Nanobody substitutions against a cyclic nucleotide-binding domain-containing protein

The target is a cyclic nucleotide-binding domain-containing protein from Rhodospirillales.

Target sequence: MNNSARRVIFPKGATVFAEGEPGTTAYVVESGRVAVFKTVKGKRVEIGDVTQGGIFGEMALIDDHPRMASAVAEEETACVIIGKERLSEQLDKAPKGVKVIVNALLGNIRAMGAELAEATVILAHDAD

Starting nanobody, numbered sequentially along the chain: QVQLVESGGGSVQAGGSLRLSCAASGYTIILYVMAWFRQAPGKGDERVAVINPAFEVINYADSVKGRFTISQDNAKNTVYLQMNSLKPEDTALYYCASKLPTYFSSDPYNWGQGTQVTVSS

Co-folded model of the target and the binder:
Amino acid sequence: MNNSARRVIFPKGATVFAEGEPGTTAYVVESGRVAVFKTVKGKRVEIGDVTQGGIFGEMALIDDHPRMASAVAEEETACVIIGKERLSEQLDKAPKGVKVIVNALLGNIRAMGAELAEATVILAHDAD
Amino acid sequence: QVQLVESGGGSVQAGGSLRLSCAASGYTIILYVMAWFRQAPGKGDERVAVINPAFEVINYADSVKGRFTISQDNAKNTVYLQMNSLKPEDTALYYCASKLPTYFSSDPYNWGQGTQVTVSS
């Protein structure tokens, strides 16, 4: 099987994926910049700024939950696409304890991200 | 204490080869994005090669594709840059750099001191 990396270029402003969607791909940024954010009561709350070398979109592939956040290219961005099969192959080789810990950490990250986004909107409202 | 120490620079005639090394201490390189940058006189910094550890993703600047190869030896905690078919425009101070492949990629690289490469015509 050919192991060649698949690549994609996102123009400035392109949505890579939206919060709440099912996810089948992850990405490694080769150039450019991707904003990662949640939307709470119509307000965008930034939770990441991914540039060259960064990885995003991996959580939905690992724990099979919907996309935690939206990802948008803030400039022309080139990515390597990581399919679910490639990620699953790596995870299947891990000891069971490591897999359990990784999934627990992802659950914690999802919960903390949601709480931070809610708190950010509350604090912005209170400051008005 | 995290440190990156480059070596292997020097002077070589055009068409020649050099191999740069970057020895890391204070952390394990397999968890980091590792990169080589260069700064030529009168030019800004150029990112010439990057290796992402998670999926073995390697990227090269167009100016060095086919001539330079980034690699790492995890047992020696060392990253290499093999430079072949060198040209005078490859003359620069070469830096090794590292950072975590996280959502907060704006975090600064950890930098080495650099090693000089000079290519004479």

All structures and outcomes here are computed predictions, and none has been tested by experiment.

1. The first mutant changes tyrosine 103 to threonine in the binder's CDR3, and modeled binding appears unaffected. Tyr103 lies against target Phe56 and Glu58 and hydrogen-bonds to Glu58, whereas threonine touches target Val50. Both make a backbone-to-backbone hydrogen bond with target Asp49, which may be why the exchange is tolerated. The starting sequence remains the working design.

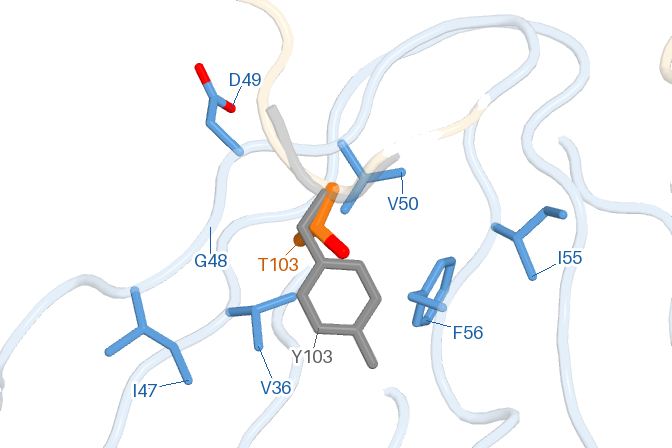
Tyrosine 103 (gray) to threonine (orange), with target residues in blue, including Asp49, Val50 and Phe56. In every panel, a dashed line is a polar contact in that particular model; the text counts only contacts that most of the models share.

2. With tyrosine 103 to serine and proline 108 to tyrosine, both in CDR3, predicted binding improves greatly over the working design. Ser103 gives up target Glu58, keeps Phe56 and the Asp49 bond, and adds a backbone-to-backbone bond with target Ile55. Tyr108 grazes target Gln52, where proline had no stable contact. Binder Asn59 gains a bond to the target Glu30 backbone, binder Ser106 bonds to target Asp49 and rests on Thr51, and binder Phe55 loses its backbone bond to target Arg86. The loop may be seated better, but neither substitution can be credited alone. Both are carried forward.

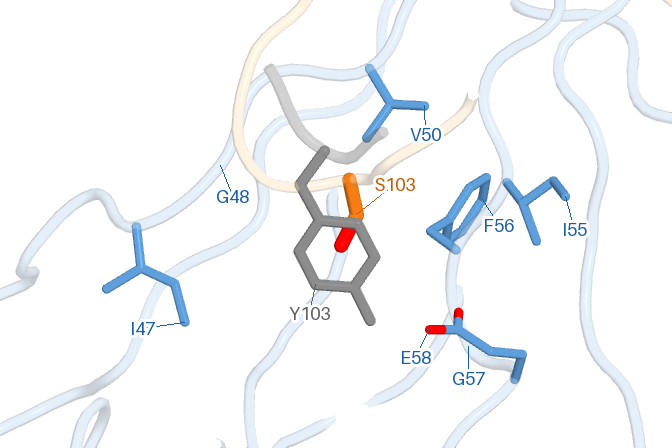
Tyrosine 103 to serine, near target Ile55, Phe56 and Glu58.

3. Changing lysine 99 to arginine in CDR3 is predicted to yield a tighter binder. Arginine keeps lysine's hydrogen bond to the target Gln52 backbone but drops the one to Thr51, and binder Ser106 loses its bond to the target Asp49 side chain. These contacts do not explain the gain. Arg99 joins the working design.

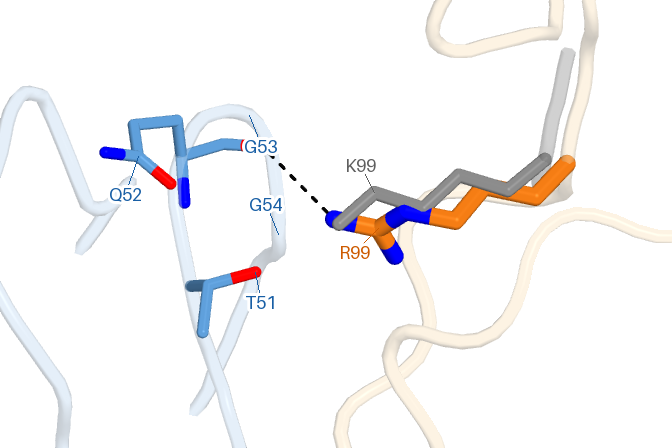
Lysine 99 to arginine, beside target Thr51, Gln52 and Gly53.

4. Relative to the working design, the aspartate 107 to glutamate mutant is expected to bind about the same. Neither residue makes a lasting target contact from this CDR3 position, and the negative charge is conserved. Asp107 stays.

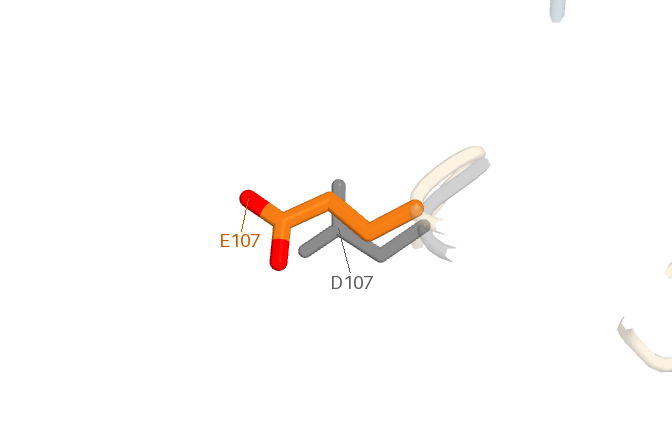
Aspartate 107 to glutamate, with no target residue close enough to draw.

5. If the binder takes on serine 105 to threonine in CDR3, its predicted engagement with the target is roughly preserved. Both small hydroxyl-bearing residues only brush target Asp49, so the added methyl group probably has little to meet. Ser105 is kept.

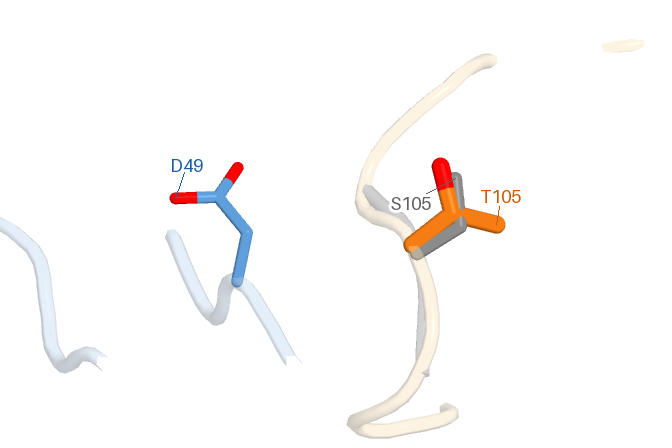
Serine 105 to threonine, next to target Asp49.

6. The serine 106 to tyrosine form of the binder is predicted to grip the target less tightly. Ser106, in CDR3, sits against target Thr51 and hydrogen-bonds to its side chain and to the backbones of target Asp49 and Thr51. Tyrosine holds none of these contacts, although binder Phe104 settles onto target Ile47. The ring probably carries the hydroxyl too far out for this close polar site. Ser106 stays.

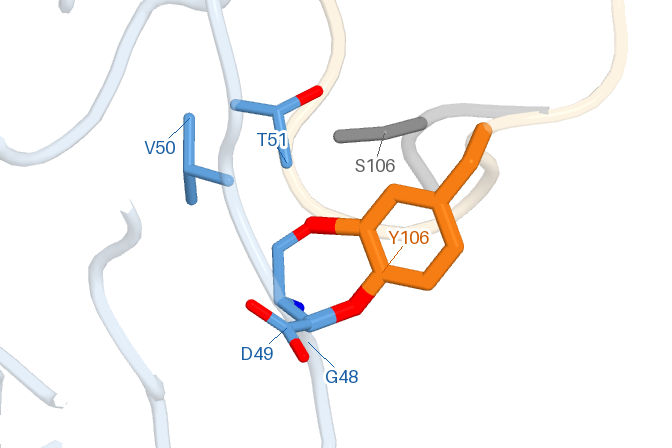
Serine 106 to tyrosine, along target Gly48 through Thr51.

7. Modeled next is phenylalanine 104 to methionine in CDR3, which appears to leave binding much as it was. Either side chain only skims target Ile47, Gly48 and Asp49, suggesting that a flexible hydrophobic residue can stand in for the ring. The working design keeps Phe104.

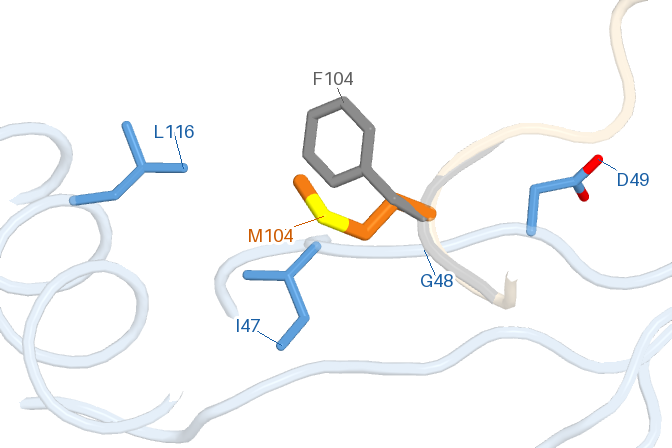
Phenylalanine 104 to methionine, near target Ile47, Gly48 and Asp49.

8. For phenylalanine 55 to tryptophan in CDR2 together with serine 105 to aspartate in CDR3, computed binding deteriorates. Trp55 covers the same hydrophobic target residues as phenylalanine, Val28, Ile55 and Ile82, and Asp105 stays in marginal contact with target Asp49. The larger ring may fit less well, or the two aspartates may repel, but the unchanged contacts cannot settle the cause. Neither substitution is kept.

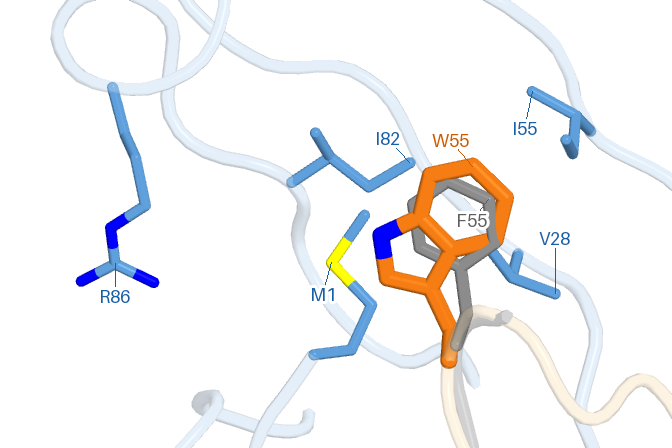
Phenylalanine 55 to tryptophan, with target Val28, Ile55 and Ile82.

9. Phenylalanine 104 to asparagine and tyrosine 108 to methionine, applied together in CDR3, are predicted to yield a far looser binder. Asn104 skims target Ile47, Gly48 and Asp49 as phenylalanine does, Met108 loses tyrosine's light touch on target Gln52, and binder Asn52 gains contact with target Val28. Such small changes do not account for so large a loss. Removing both aromatic rings might unsettle the loop, and the working design retains them.

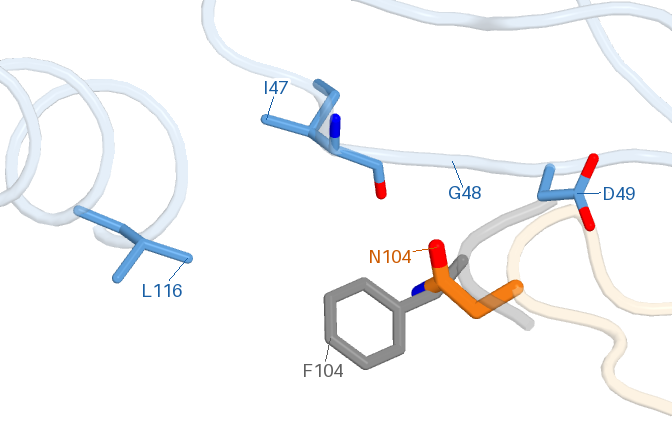
Phenylalanine 104 to asparagine, near target Ile47, Gly48 and Asp49.

10. Compared with the working design, a mutant combining valine 33 to asparagine in CDR1 with proline 101 to phenylalanine in CDR3 is expected to bind far worse. Asn33 still meets target Gly53 and adds a bond to its backbone, while Phe101 keeps proline's packing and backbone bond with target Ile55. Binder Arg99, Thr102 and Phe104 gain contacts with target Thr51, Ile55 and Ile47, respectively. However, binder Val50 leaves target Gln52, and binder Ser103 loses both target Phe56 and its backbone bond with Asp49. This suggests a costly shift of CDR3, which either substitution could cause. Both are dropped.

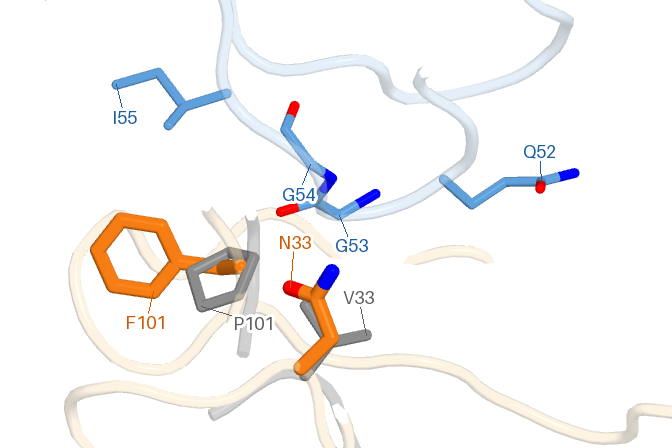
Proline 101 to phenylalanine and valine 33 to asparagine, along target Gln52 through Ile55.

11. If isoleucine 58 changes to lysine in CDR2, engagement with the target is predicted to stay about level. Both residues make only glancing contact with target Glu30, and no salt bridge appears despite the opposite charges. Ile58 stays.

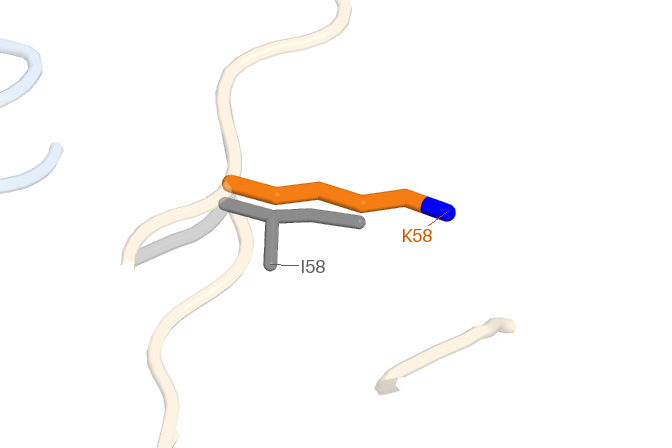
Isoleucine 58 to lysine, with no target residue near enough to show.

12. The valine 33 to tyrosine mutant has a far weaker predicted grip on the target. Val33, in CDR1, lies against target Gly53, whose lack of a side chain permits a close approach. The mutant cannot be placed reliably on the target, so its contacts are unknown, but a ring plausibly needs more room than this spot offers. Val33 is retained.

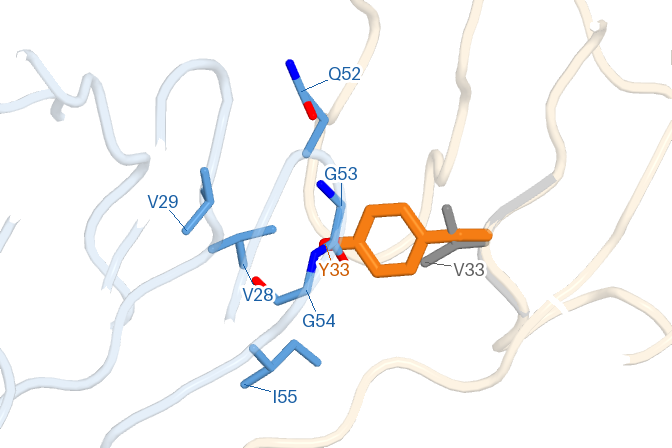
Valine 33 to tyrosine, laid onto the working design's pose, near target Val28, Gln52 and Gly53.

13. Here the modeled substitution is arginine 99 to glutamine in CDR3, and it appears to impair binding. The hydrogen bond to the target Gln52 backbone gives way to a faint contact. Binder Ser106 also loses its bonds to target Thr51 and the Asp49 backbone, gaining one to the Asp49 side chain. Since lysine and arginine both reach the Gln52 backbone, a long, positively charged donor seems to suit this position. Arg99 stays.

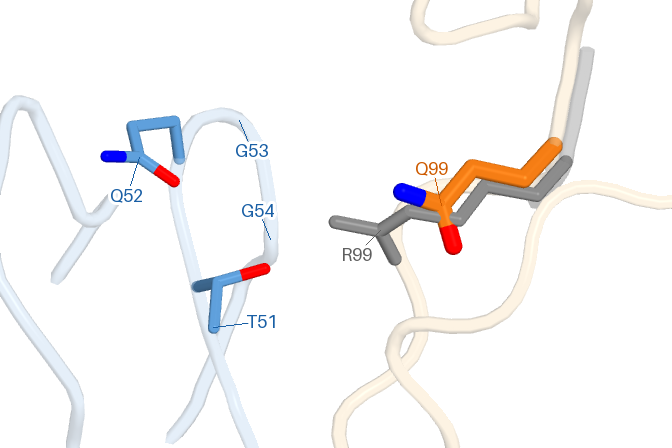
Arginine 99 to glutamine, beside target Thr51, Gln52 and Gly53.

14. With asparagine 52 to serine in CDR2, predicted binding falls below that of the working design. Serine keeps the contact with target Gly53 and the bond to its backbone. Nearby, binder Phe55 comes away from target Val28 and Ile55, while binder Ala54 meets Val28. Asparagine may therefore help hold Phe55 on its hydrophobic patch, and it is kept.

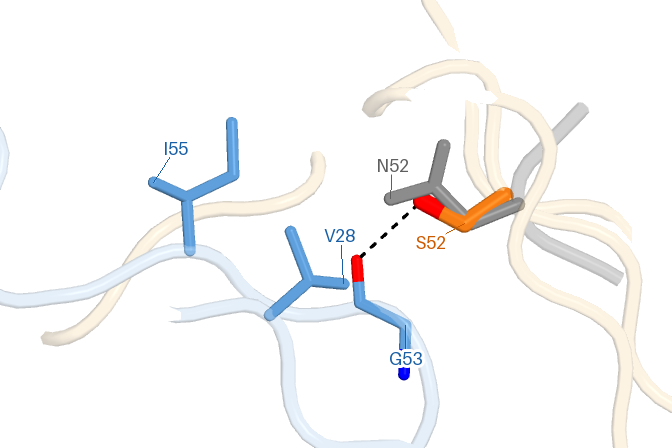
Asparagine 52 to serine, with target Val28, Gly53 and Ile55.

15. Proline 53 to valine, applied to CDR2, is computed to give a tighter binder. Neither residue has a persistent target contact, but neighboring binder Asn52 now reaches target Val28. The effect is presumably indirect, perhaps because removing proline's backbone constraint lets the loop settle. Val53 enters the working design.

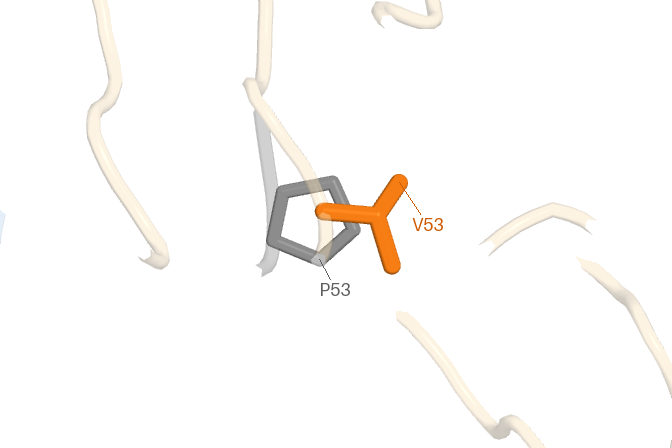
Proline 53 to valine, with no target residue within drawing distance.

16. Relative to the working design, a mutant with asparagine 59 to tyrosine in CDR2 and serine 103 to tryptophan in CDR3 is expected to bind better. Tyr59 loses the bond to the target Glu30 backbone, still lies against Glu30 and Gln52, and adds target Ser31. Trp103 keeps target Phe56 and the Asp49 backbone bond, extends to target Val36, Ile47, Met59, Met68 and Ile109, and hydrogen-bonds to target Glu58. An indole, with its broad nonpolar face and NH donor, seems well matched to these surroundings, though this mutant alone cannot apportion the gain. Both substitutions are carried forward.

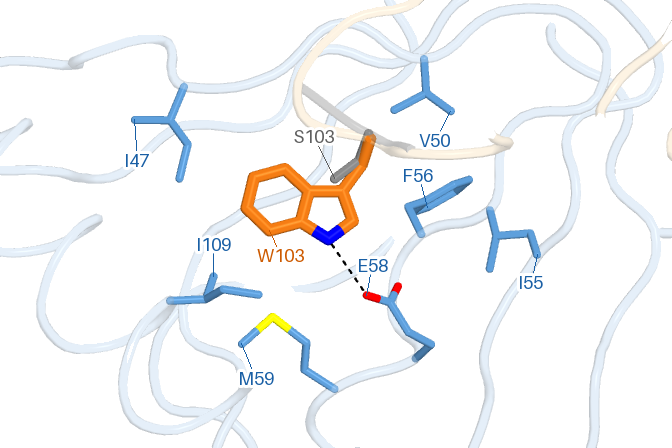
Serine 103 to tryptophan, among target Ile47, Phe56, Glu58, Met59 and Ile109.

17. If the binder reverts tyrosine 59 to asparagine, its predicted engagement is essentially preserved. Asn59 regains the bond to the target Glu30 backbone and keeps touching Glu30 and Gln52, but gives up target Ser31. Because Trp103 is still present, the previous gain appears to come mainly from the tryptophan. The working design keeps Tyr59.

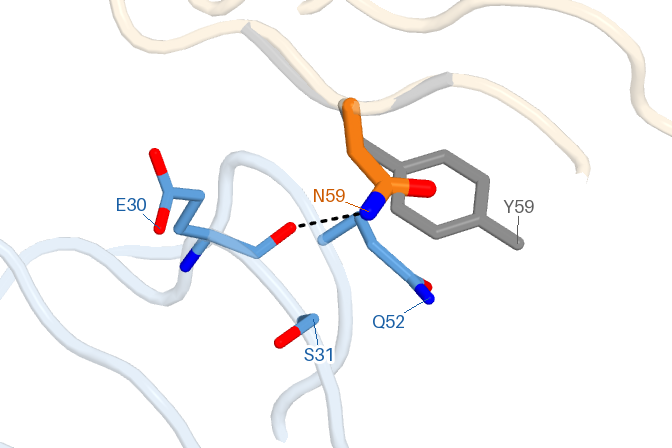
Tyrosine 59 to asparagine, beside target Glu30, Ser31 and Gln52.

The best design overall is mutant 16, which differs from the start by Val53, Tyr59, Arg99, Trp103 and Tyr108. It is predicted to bind far better than the starting nanobody, and its interface is modeled with confidence.

Final sequence: QVQLVESGGGSVQAGGSLRLSCAASGYTIILYVMAWFRQAPGKGDERVAVINVAFEVIYYADSVKGRFTISQDNAKNTVYLQMNSLKPEDTALYYCASRLPTWFSSDYYNWGQGTQVTVSS

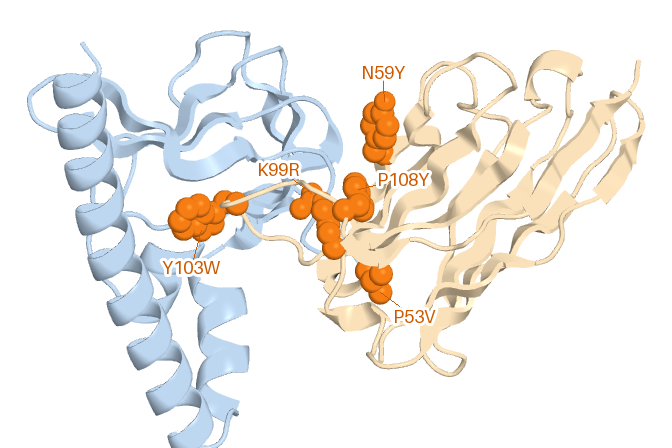
The final complex, with the target pale blue, the binder pale orange and side chains that differ from the start as orange spheres.

The predictions favor a binder that hydrogen-bonds along the target backbone from Asp49 to Ile55 and covers two hydrophobic sites. Binder Trp103 fills the site around target Phe56 while bonding to Glu58, and binder Phe55 covers target Val28, Ile55 and Ile82, with binder Val57 alongside. The backbone bonds come from binder Asn52, Arg99, Pro101, Trp103 and Ser106. Among the side chains tried, the preferences are an amide at 52, a long positive donor at 99 and a small hydroxyl at 106. Binder Arg47 and Val50 also engage target Gln52, and compact binder Val33 fits against target Gly53.

Away from the main contacts, the predictions favor valine over proline at binder position 53. Tyrosine at 108 seems worth keeping, although its effect is never isolated. Binder positions 58, 59, 104, 105 and 107 tolerate the single substitutions tried. The predictions argue against bulky rings at 33 or 106 and against shortening Asn52 or Arg99. They also disfavor the binder pairs Trp55 with Asp105, Asn104 with Met108, and Asn33 with Phe101, without showing which member of each is responsible.